# Fitting a minibinder to a Heliorestis sporulation protein

The surface this binder covers is a small, mostly helical patch on a sporulation protein from Heliorestis. An exposed phenylalanine and leucine lie beside a glycine, with several arginines around them, so the site offers both greasy side chains and positive charge. Every structure and change in binding described here comes from a prediction model and is presumably a reasonable guess, but none has been measured.

The target, possibly one domain of the full protein: MLIVTLTLQPLLTACGIPAQRKAVEFHSNISGQPVIYRPDRVEEIKEIAMTVEGVEDSTAVVIDRDISTAIKVKGFDRLRLRSIRNQIAEKVLEQDEYQGYRIHVTTDRKIFQQIRQIETQQGEEEAIITPEIEAKIRKINQQIDKL

The starting binder, 63 residues long: MQKFIDKLRSQGYNDGADYVERLLRNDPDKYQDNPDAVIDALLYHFQFDDPDEKERFLLRFLQ

Computed backbone of the complex, before any changes:
């Protein structure tokens, strides 16, 4: 009984079920499966970001379980950007809906324009994102993570 | 220069304070007694977009 249970449990959780689930989820989406643009989640993320002191503007795109957010911060508040970014990430991930999401937050002005352009292009309705736009967002997220 | 760093930290501007400490560690001859150069580096690194920001830094540093 215990041997069968342990064998089934390791297989059910084998190689880290969260990692396998996340790997399948990410690889399937990365491997050209349809990726859905989520404008209702974009608006919610922007609203959360705007509640953080120092944030004057925000833009976002959400694909799968990746949130790409850029914010504008003016004046001396730019000297505490890590605190501001951490507050945004914390507030987003406190929502049950966003458990398990990855959030990428930047104050880089060039990346802000790139995300704003994608947000504007995608509009207000759910849609399948082209592989070209998906690749652009994934590159943006890699750039944010290096900052 | 420590007084400037302390003021930044006291107001929660820890990213700025960390960067100034890094400038002083990496190139003390350039920055240790040169607040003008430190502020120029801050403005560039943190992507400030207001040309008058340097004077705001100087006024705040002197106060």

Residues numbered above 63 belong to the target, and all others named here belong to the binder. Initially, the binder's Y13 and F48 pack against both F76 and L79, with F46 and F57 joining the hydrophobic cluster. D15 and D18, on helix 2, form salt bridges with R82, while Q47 and D49 reach R109 from a loop. Each mutant is built on the running best and compared with it, beginning with this design.

## Helix 2 and the loop around position 48

The first mutant is D15->F + E53->I, and predicted affinity falls. D15 pairs with R82 and hydrogen bonds to the backbone of L81 and R82. Phenylalanine keeps the backbone bond to L79 and packs on L81 and R82, but cannot supply the carboxylate's polar contacts. I53 gains packing on F76, apparently too little to compensate.

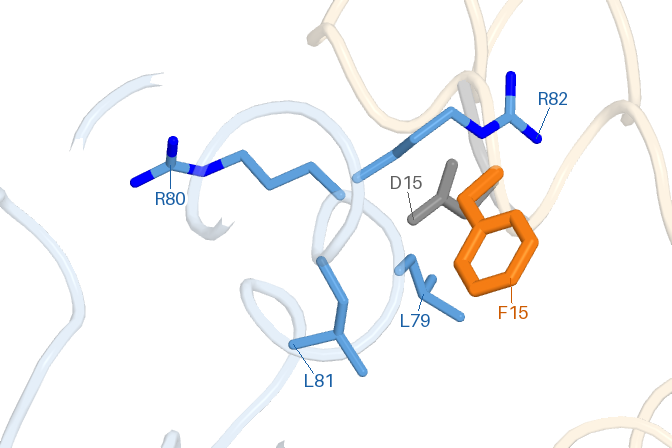
D15->F beside the target's L79, R80, L81 and R82, with the old side chain in gray, the new one in orange and target residues in blue. Each close-up shows one of several predicted models, with close polar atoms joined by dashes; the text follows the consensus of the predictions, so the two can differ.

With N14->D + H45->Y + F48->D + K54->E, predicted affinity drops sharply. F48 lies across G75, F76, R78 and L79, and aspartate exchanges all that for a salt bridge to R109. The pose shifts, and D14 pairs with R82 while D15 loses its own bridge. Positions 45 and 54 make no lasting contact. The new charge pairs seem a poor trade for the lost packing.

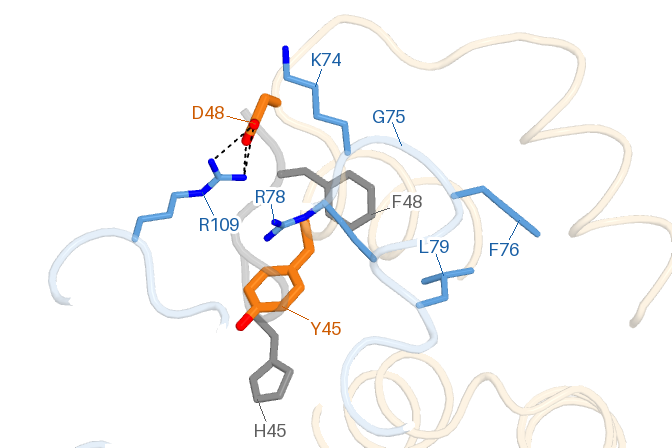
F48->D and H45->Y, shown with the target's G75, F76, R78, L79 and R109.

R22->M + F48->I + E55->K + F57->L raises predicted affinity. I48 keeps the packing on G75, R78 and L79 but leaves F76, while L57 keeps F76 and leaves L79. The binder's L42 now reaches L79, and K54 and L58 reach F76, although D49 stops packing on R109 and R60 on F76. Positions 22 and 55 have no steady target contact. The smaller hydrophobic side chains may let their neighbors settle closer, but no single mutation can be credited. All four carry forward in the new running best.

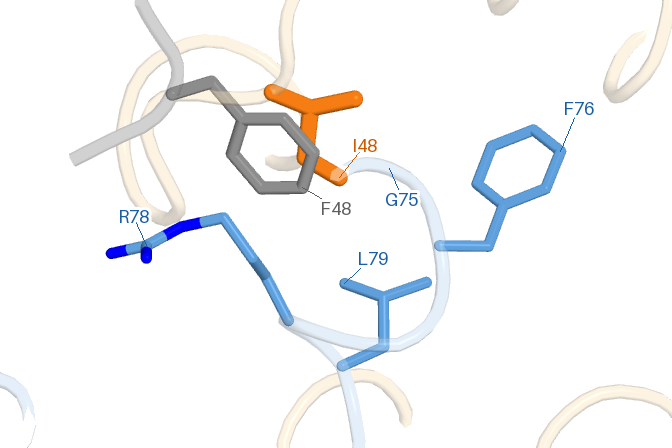
F48->I against the target's G75, F76, R78 and L79.

## The helices around F76

For G12->S + N14->G + L43->V + K54->A, the model predicts a steep fall in affinity. V43 loses leucine's glancing touch on F76, and L42 stops packing on L79. A54 still meets F76, and positions 12 and 14 only graze the target before and after. These small changes do not readily explain so large a loss.

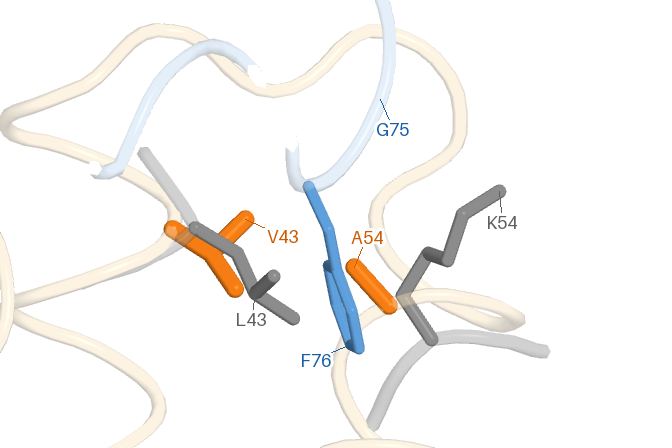
K54->A and L43->V near the target's G75 and F76.

Next comes L57->I + F61->Q, and predicted affinity rises. Neither new residue holds a steady contact, and position 57 actually gives up F76. The gains lie elsewhere on helix 5, where K55 and L59 now pack on F76 as K54 lets go. The helix may be presenting a better-fitting face to the ring. This mutant becomes the running best, with both mutations kept.

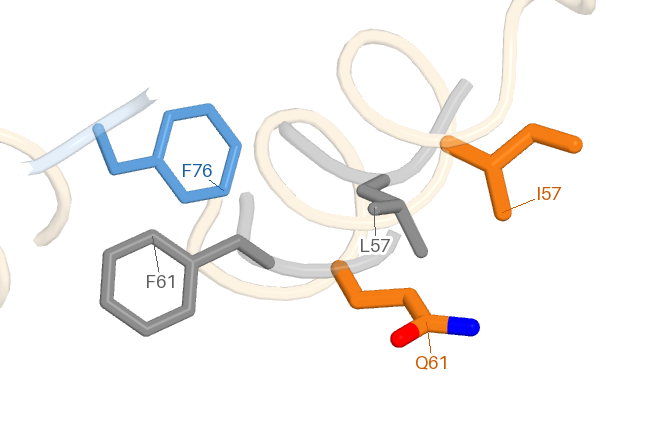
L57->I and F61->Q, shown with the target's F76.

Predicted affinity falls a long way with Q47->H + L58->Y. Q47 hydrogen bonds to R109 and packs against it, whereas histidine only brushes R78. Y58 loses leucine's hold on F76, and K55 and L59 come away too, though I57 moves in. The backbone bond that N14 makes with L79 in the running best also goes. With several areas disturbed, either mutation could be responsible.

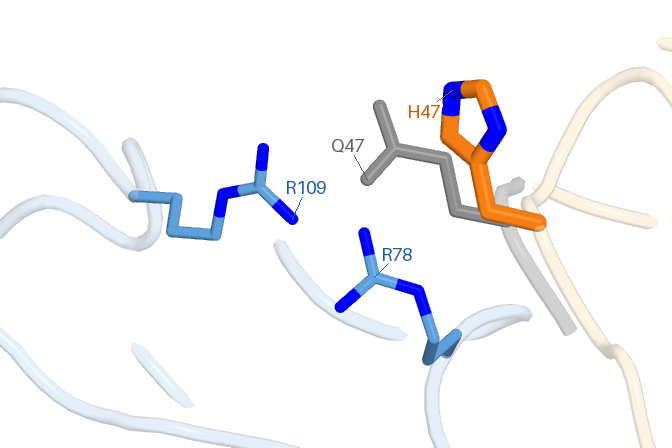
Q47->H near the target's R78 and R109.

## The backbone at L79

L8->V + G16->R brings a large fall in predicted affinity, and the model cannot place the binder reliably. L8 only skims L79, but G16 makes a backbone hydrogen bond with it. Such a close approach may leave no room for an arginine side chain, though shortening L8 could also affect the binder's fold.

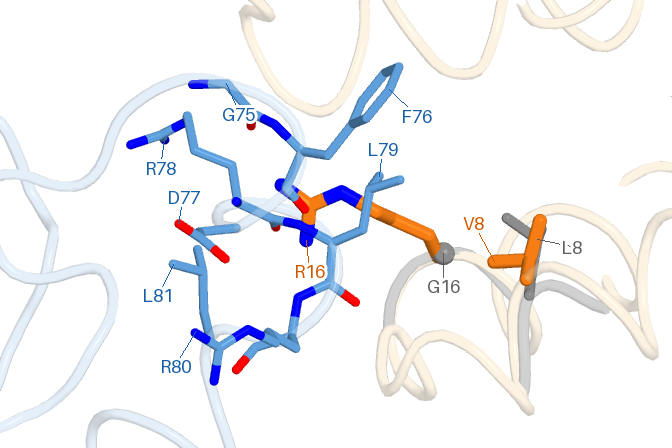
G16->R and L8->V overlaid on the earlier pose, beside the target's G75 to L81.

When the mutations are D15->S + G16->Q, predicted affinity plunges and the pose is uncertain. Both original residues bond to the backbone of L79. Serine lacks the charge that D15 offers R82, and glutamine adds bulk where glycine has none, so either could plausibly unseat helix 2.

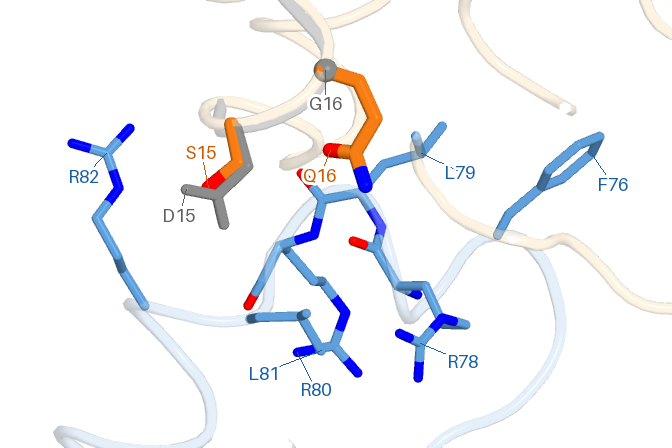
D15->S and G16->Q overlaid on the earlier pose, with the target's L79, R80, L81 and R82.

## The loop facing R109

N14->D + V38->L + Q47->G + I48->D lowers predicted affinity greatly. G47 and D48 merely graze G75, giving up Q47's grip on R109 and I48's hydrophobic packing. D14 loses the backbone bond to L79, and D15 loses its bridge to R82. Position 38 stays clear of the target. Despite the arginines nearby, neither added aspartate forms a salt bridge.

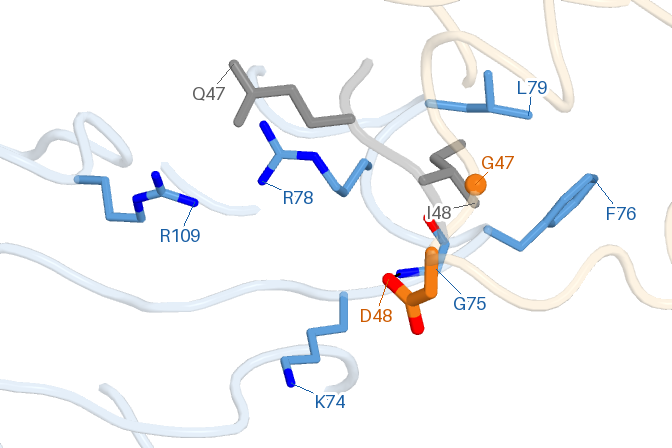
I48->D and Q47->G, shown with the target's G75, R78, L79 and R109.

The mutant K7->F + N14->D + Q47->G + K54->M sees predicted affinity fall. G47 bonds to R109 through its backbone but lacks glutamine's packing, and D14 again loses the bond to L79. M54 and I57 replace K55 and L59 on F76, while F7 makes no steady contact. The loss is milder than in the previous mutant, which shares two of these mutations, perhaps because I48 is retained.

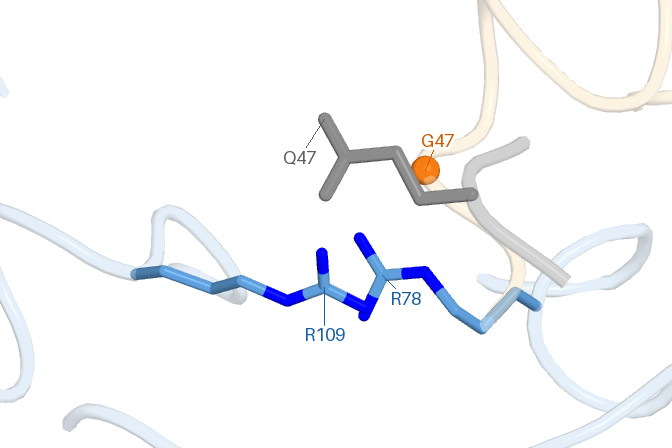
Q47->G beside the target's R78 and R109.

## The rim of F76 and L79

Under G12->Q + Y13->M + F46->W + L58->W, predicted affinity declines steeply. Q12 gains a hydrogen bond to S83, and M13 touches the same residues as tyrosine. However, W46 stops packing on R78, and W58 leaves F76, which L43 now reaches. N14 loses its bond to L79, and D15 its packing on L79 and R80. The bulky tryptophans may keep the binder from seating closely.

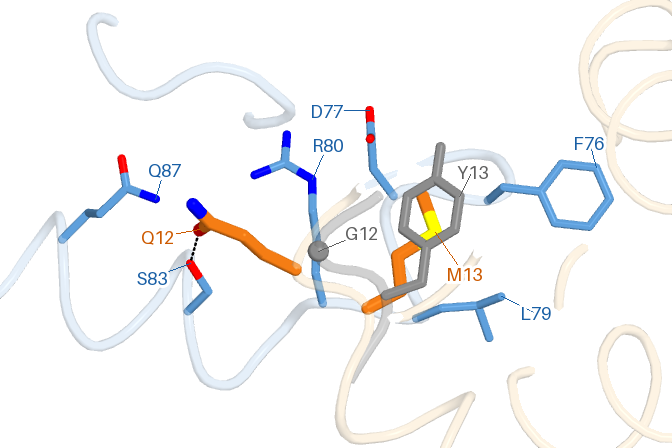
Y13->M and G12->Q near the target's F76, L79, R80 and S83.

K55->E + I57->F + L58->F + Q61->F sends predicted affinity down. F57 packs on F76 and L79, and F61 and R60 also meet F76. In exchange, positions 55, 58 and 59 lose that ring, and N14 loses its backbone bond. With three starting residues restored, helix 5 returns to something like its original contacts, apparently a less favorable arrangement.

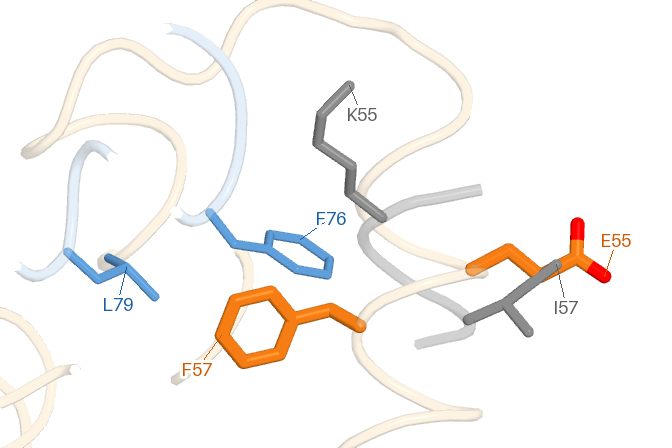
I57->F and K55->E by the target's F76 and L79, with the earlier binder overlaid on the new pose.

L8->Y + I48->K cuts predicted affinity heavily, leaving no dependable pose. Lysine puts a positive charge where I48 packs on G75, R78 and L79, a likely mismatch among the target's arginines. Tyrosine may also crowd the spot where L8 lightly touches L79.

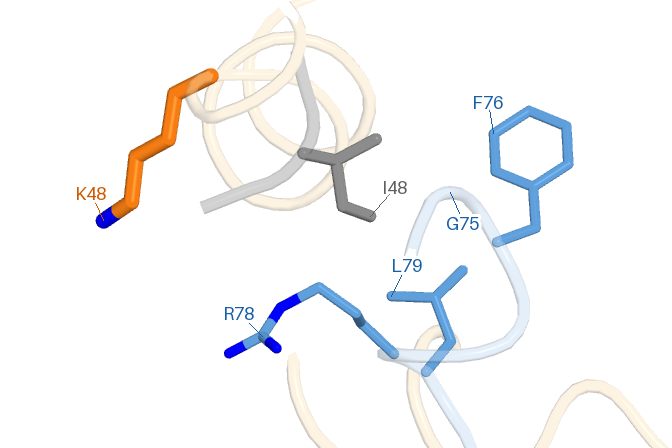
I48->K overlaid on the earlier pose, against the target's G75, F76, R78 and L79.

A large drop in predicted affinity follows L42->A + F46->Y + Q47->N + I48->L, and the binder's position becomes uncertain. Three of these swaps are chemically mild, but they alter the consecutive residues that hold R78, L79 and R109. Alanine also removes most of L42, which sits near L79. Shape may matter here as much as chemical class, though the effects cannot be separated.

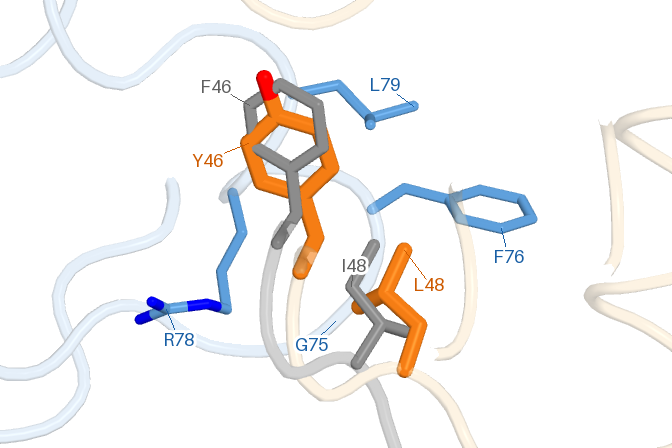
I48->L and F46->Y, shown with the target's G75, F76, R78 and L79.

## The R82 side and the G75 side

With L8->W + D18->N, predicted affinity is much lower. W8 and I57 gain packing on F76, and D49 bridges to R109. But neutral N18 cannot keep aspartate's salt bridge to R82, and D15 stops packing on that arginine. N14's backbone bond and K55's contact with F76 disappear as well. A looser hold around R82 may outweigh the gains.

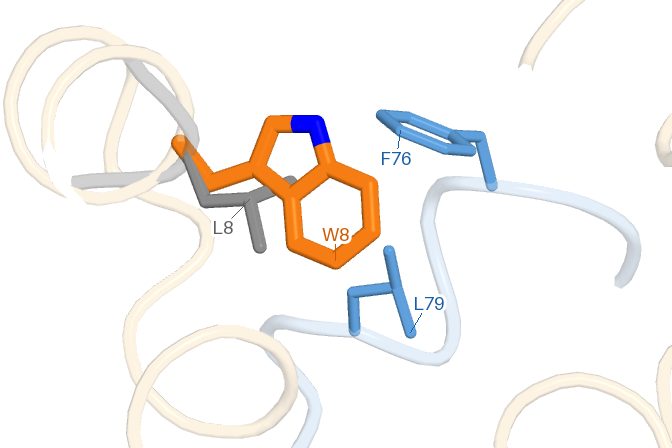
L8->W near the target's F76 and L79.

Y13->R + D15->L + L42->F + K55->I produces a severe fall in predicted affinity, with no trustworthy pose. Y13 packs on F76, L79 and R80, so arginine brings like charge close to R80, while leucine removes D15's partner charge for R82. Both are plausible causes, but the changes at L42, near L79, and K55, on F76, may contribute.

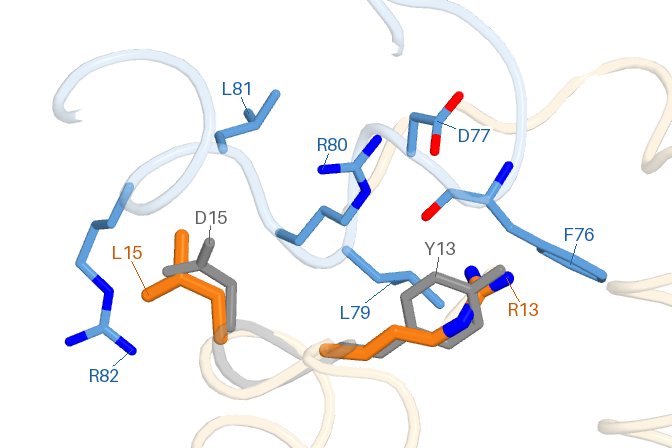
Y13->R and D15->L overlaid on the earlier pose, with the target's F76, L79, R80 and R82.

Tested as a pair, Q47->G + I48->D makes predicted affinity fall sharply. G47 only brushes R78 and R109. D48 packs on K74 and bonds to R109 through its backbone, abandoning isoleucine's place on G75, R78 and L79, while K55 gains contact with G75. These two loop mutations are thus enough for a large predicted loss without the changes at 14 and 38 that accompanied them earlier.

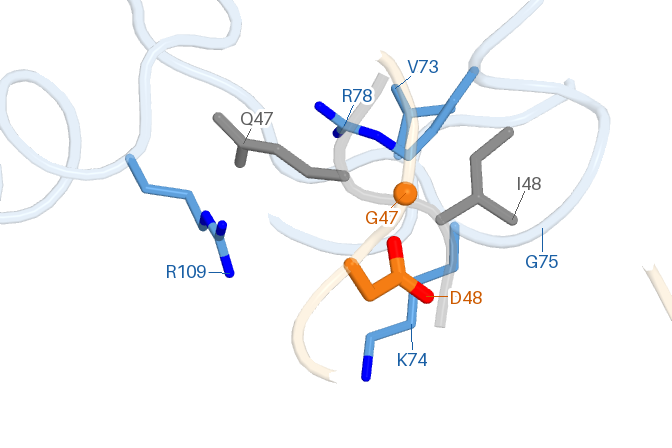
I48->D and Q47->G near the target's K74, G75, R78 and R109, with the earlier binder overlaid on the new pose.

For N14->F + D15->F, predicted affinity tumbles and the model finds no convincing placement. Both original residues make backbone bonds with L79, and D15 also holds L81 and R82. Two large rings probably fit this polar edge badly, and neither can pair with R82's charge.

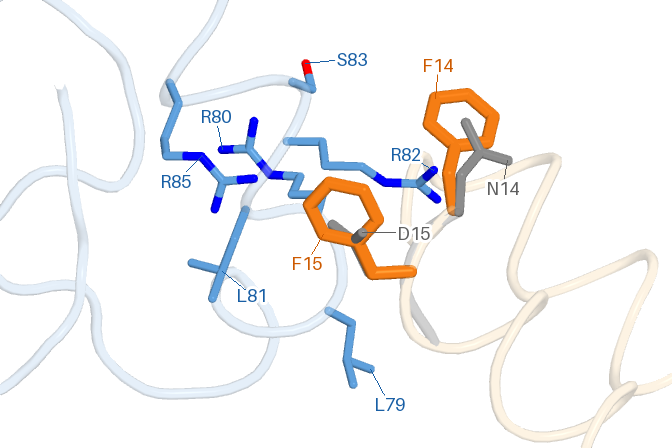
D15->F and N14->F overlaid on the earlier pose, beside the target's L79, R80, L81 and R82.

## What this surface asks of a binder

The best design overall comes from the fifth mutant and differs from the start by R22->M + F48->I + E55->K + F57->I + F61->Q. Its predicted affinity is far higher than the starting binder's, and its interface is modelled with confidence.

Its sequence: MQKFIDKLRSQGYNDGADYVEMLLRNDPDKYQDNPDAVIDALLYHFQIDDPDEKKRILLRQLQ

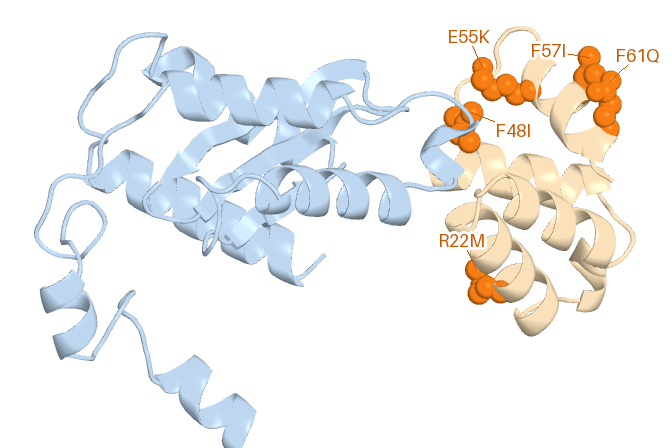
The final complex, with the target in pale blue, the binder in pale orange and side chains that differ from the start as orange spheres.

The predictions favor a binder that surrounds the target's L79 with both backbone bonds and hydrophobic packing. N14, D15 and G16 supply the bonds, and glycine at 16 probably permits the close approach. The aspartates at 15 and 18 pair with R82. Y13 covers F76, L79 and R80, while F46 and I48 pack on R78 and L79, and glutamine at 47 holds R109. F76 is best served by helix 5's L58, L59 and the long side chain of K55, an arrangement seen with isoleucine at 57 and glutamine at 61.

The predictions argue against removing the charge at 15 or 18, adding a side chain at 16, putting either charge at 48, replacing Q47 or L8, or placing an aromatic ring at 58. Because the mutations come in groups, these are patterns across mutants, with no position tested alone. On this arginine-rich surface, the model favors acids placed to meet R82, with close-fitting hydrophobic side chains kept over F76 and L79.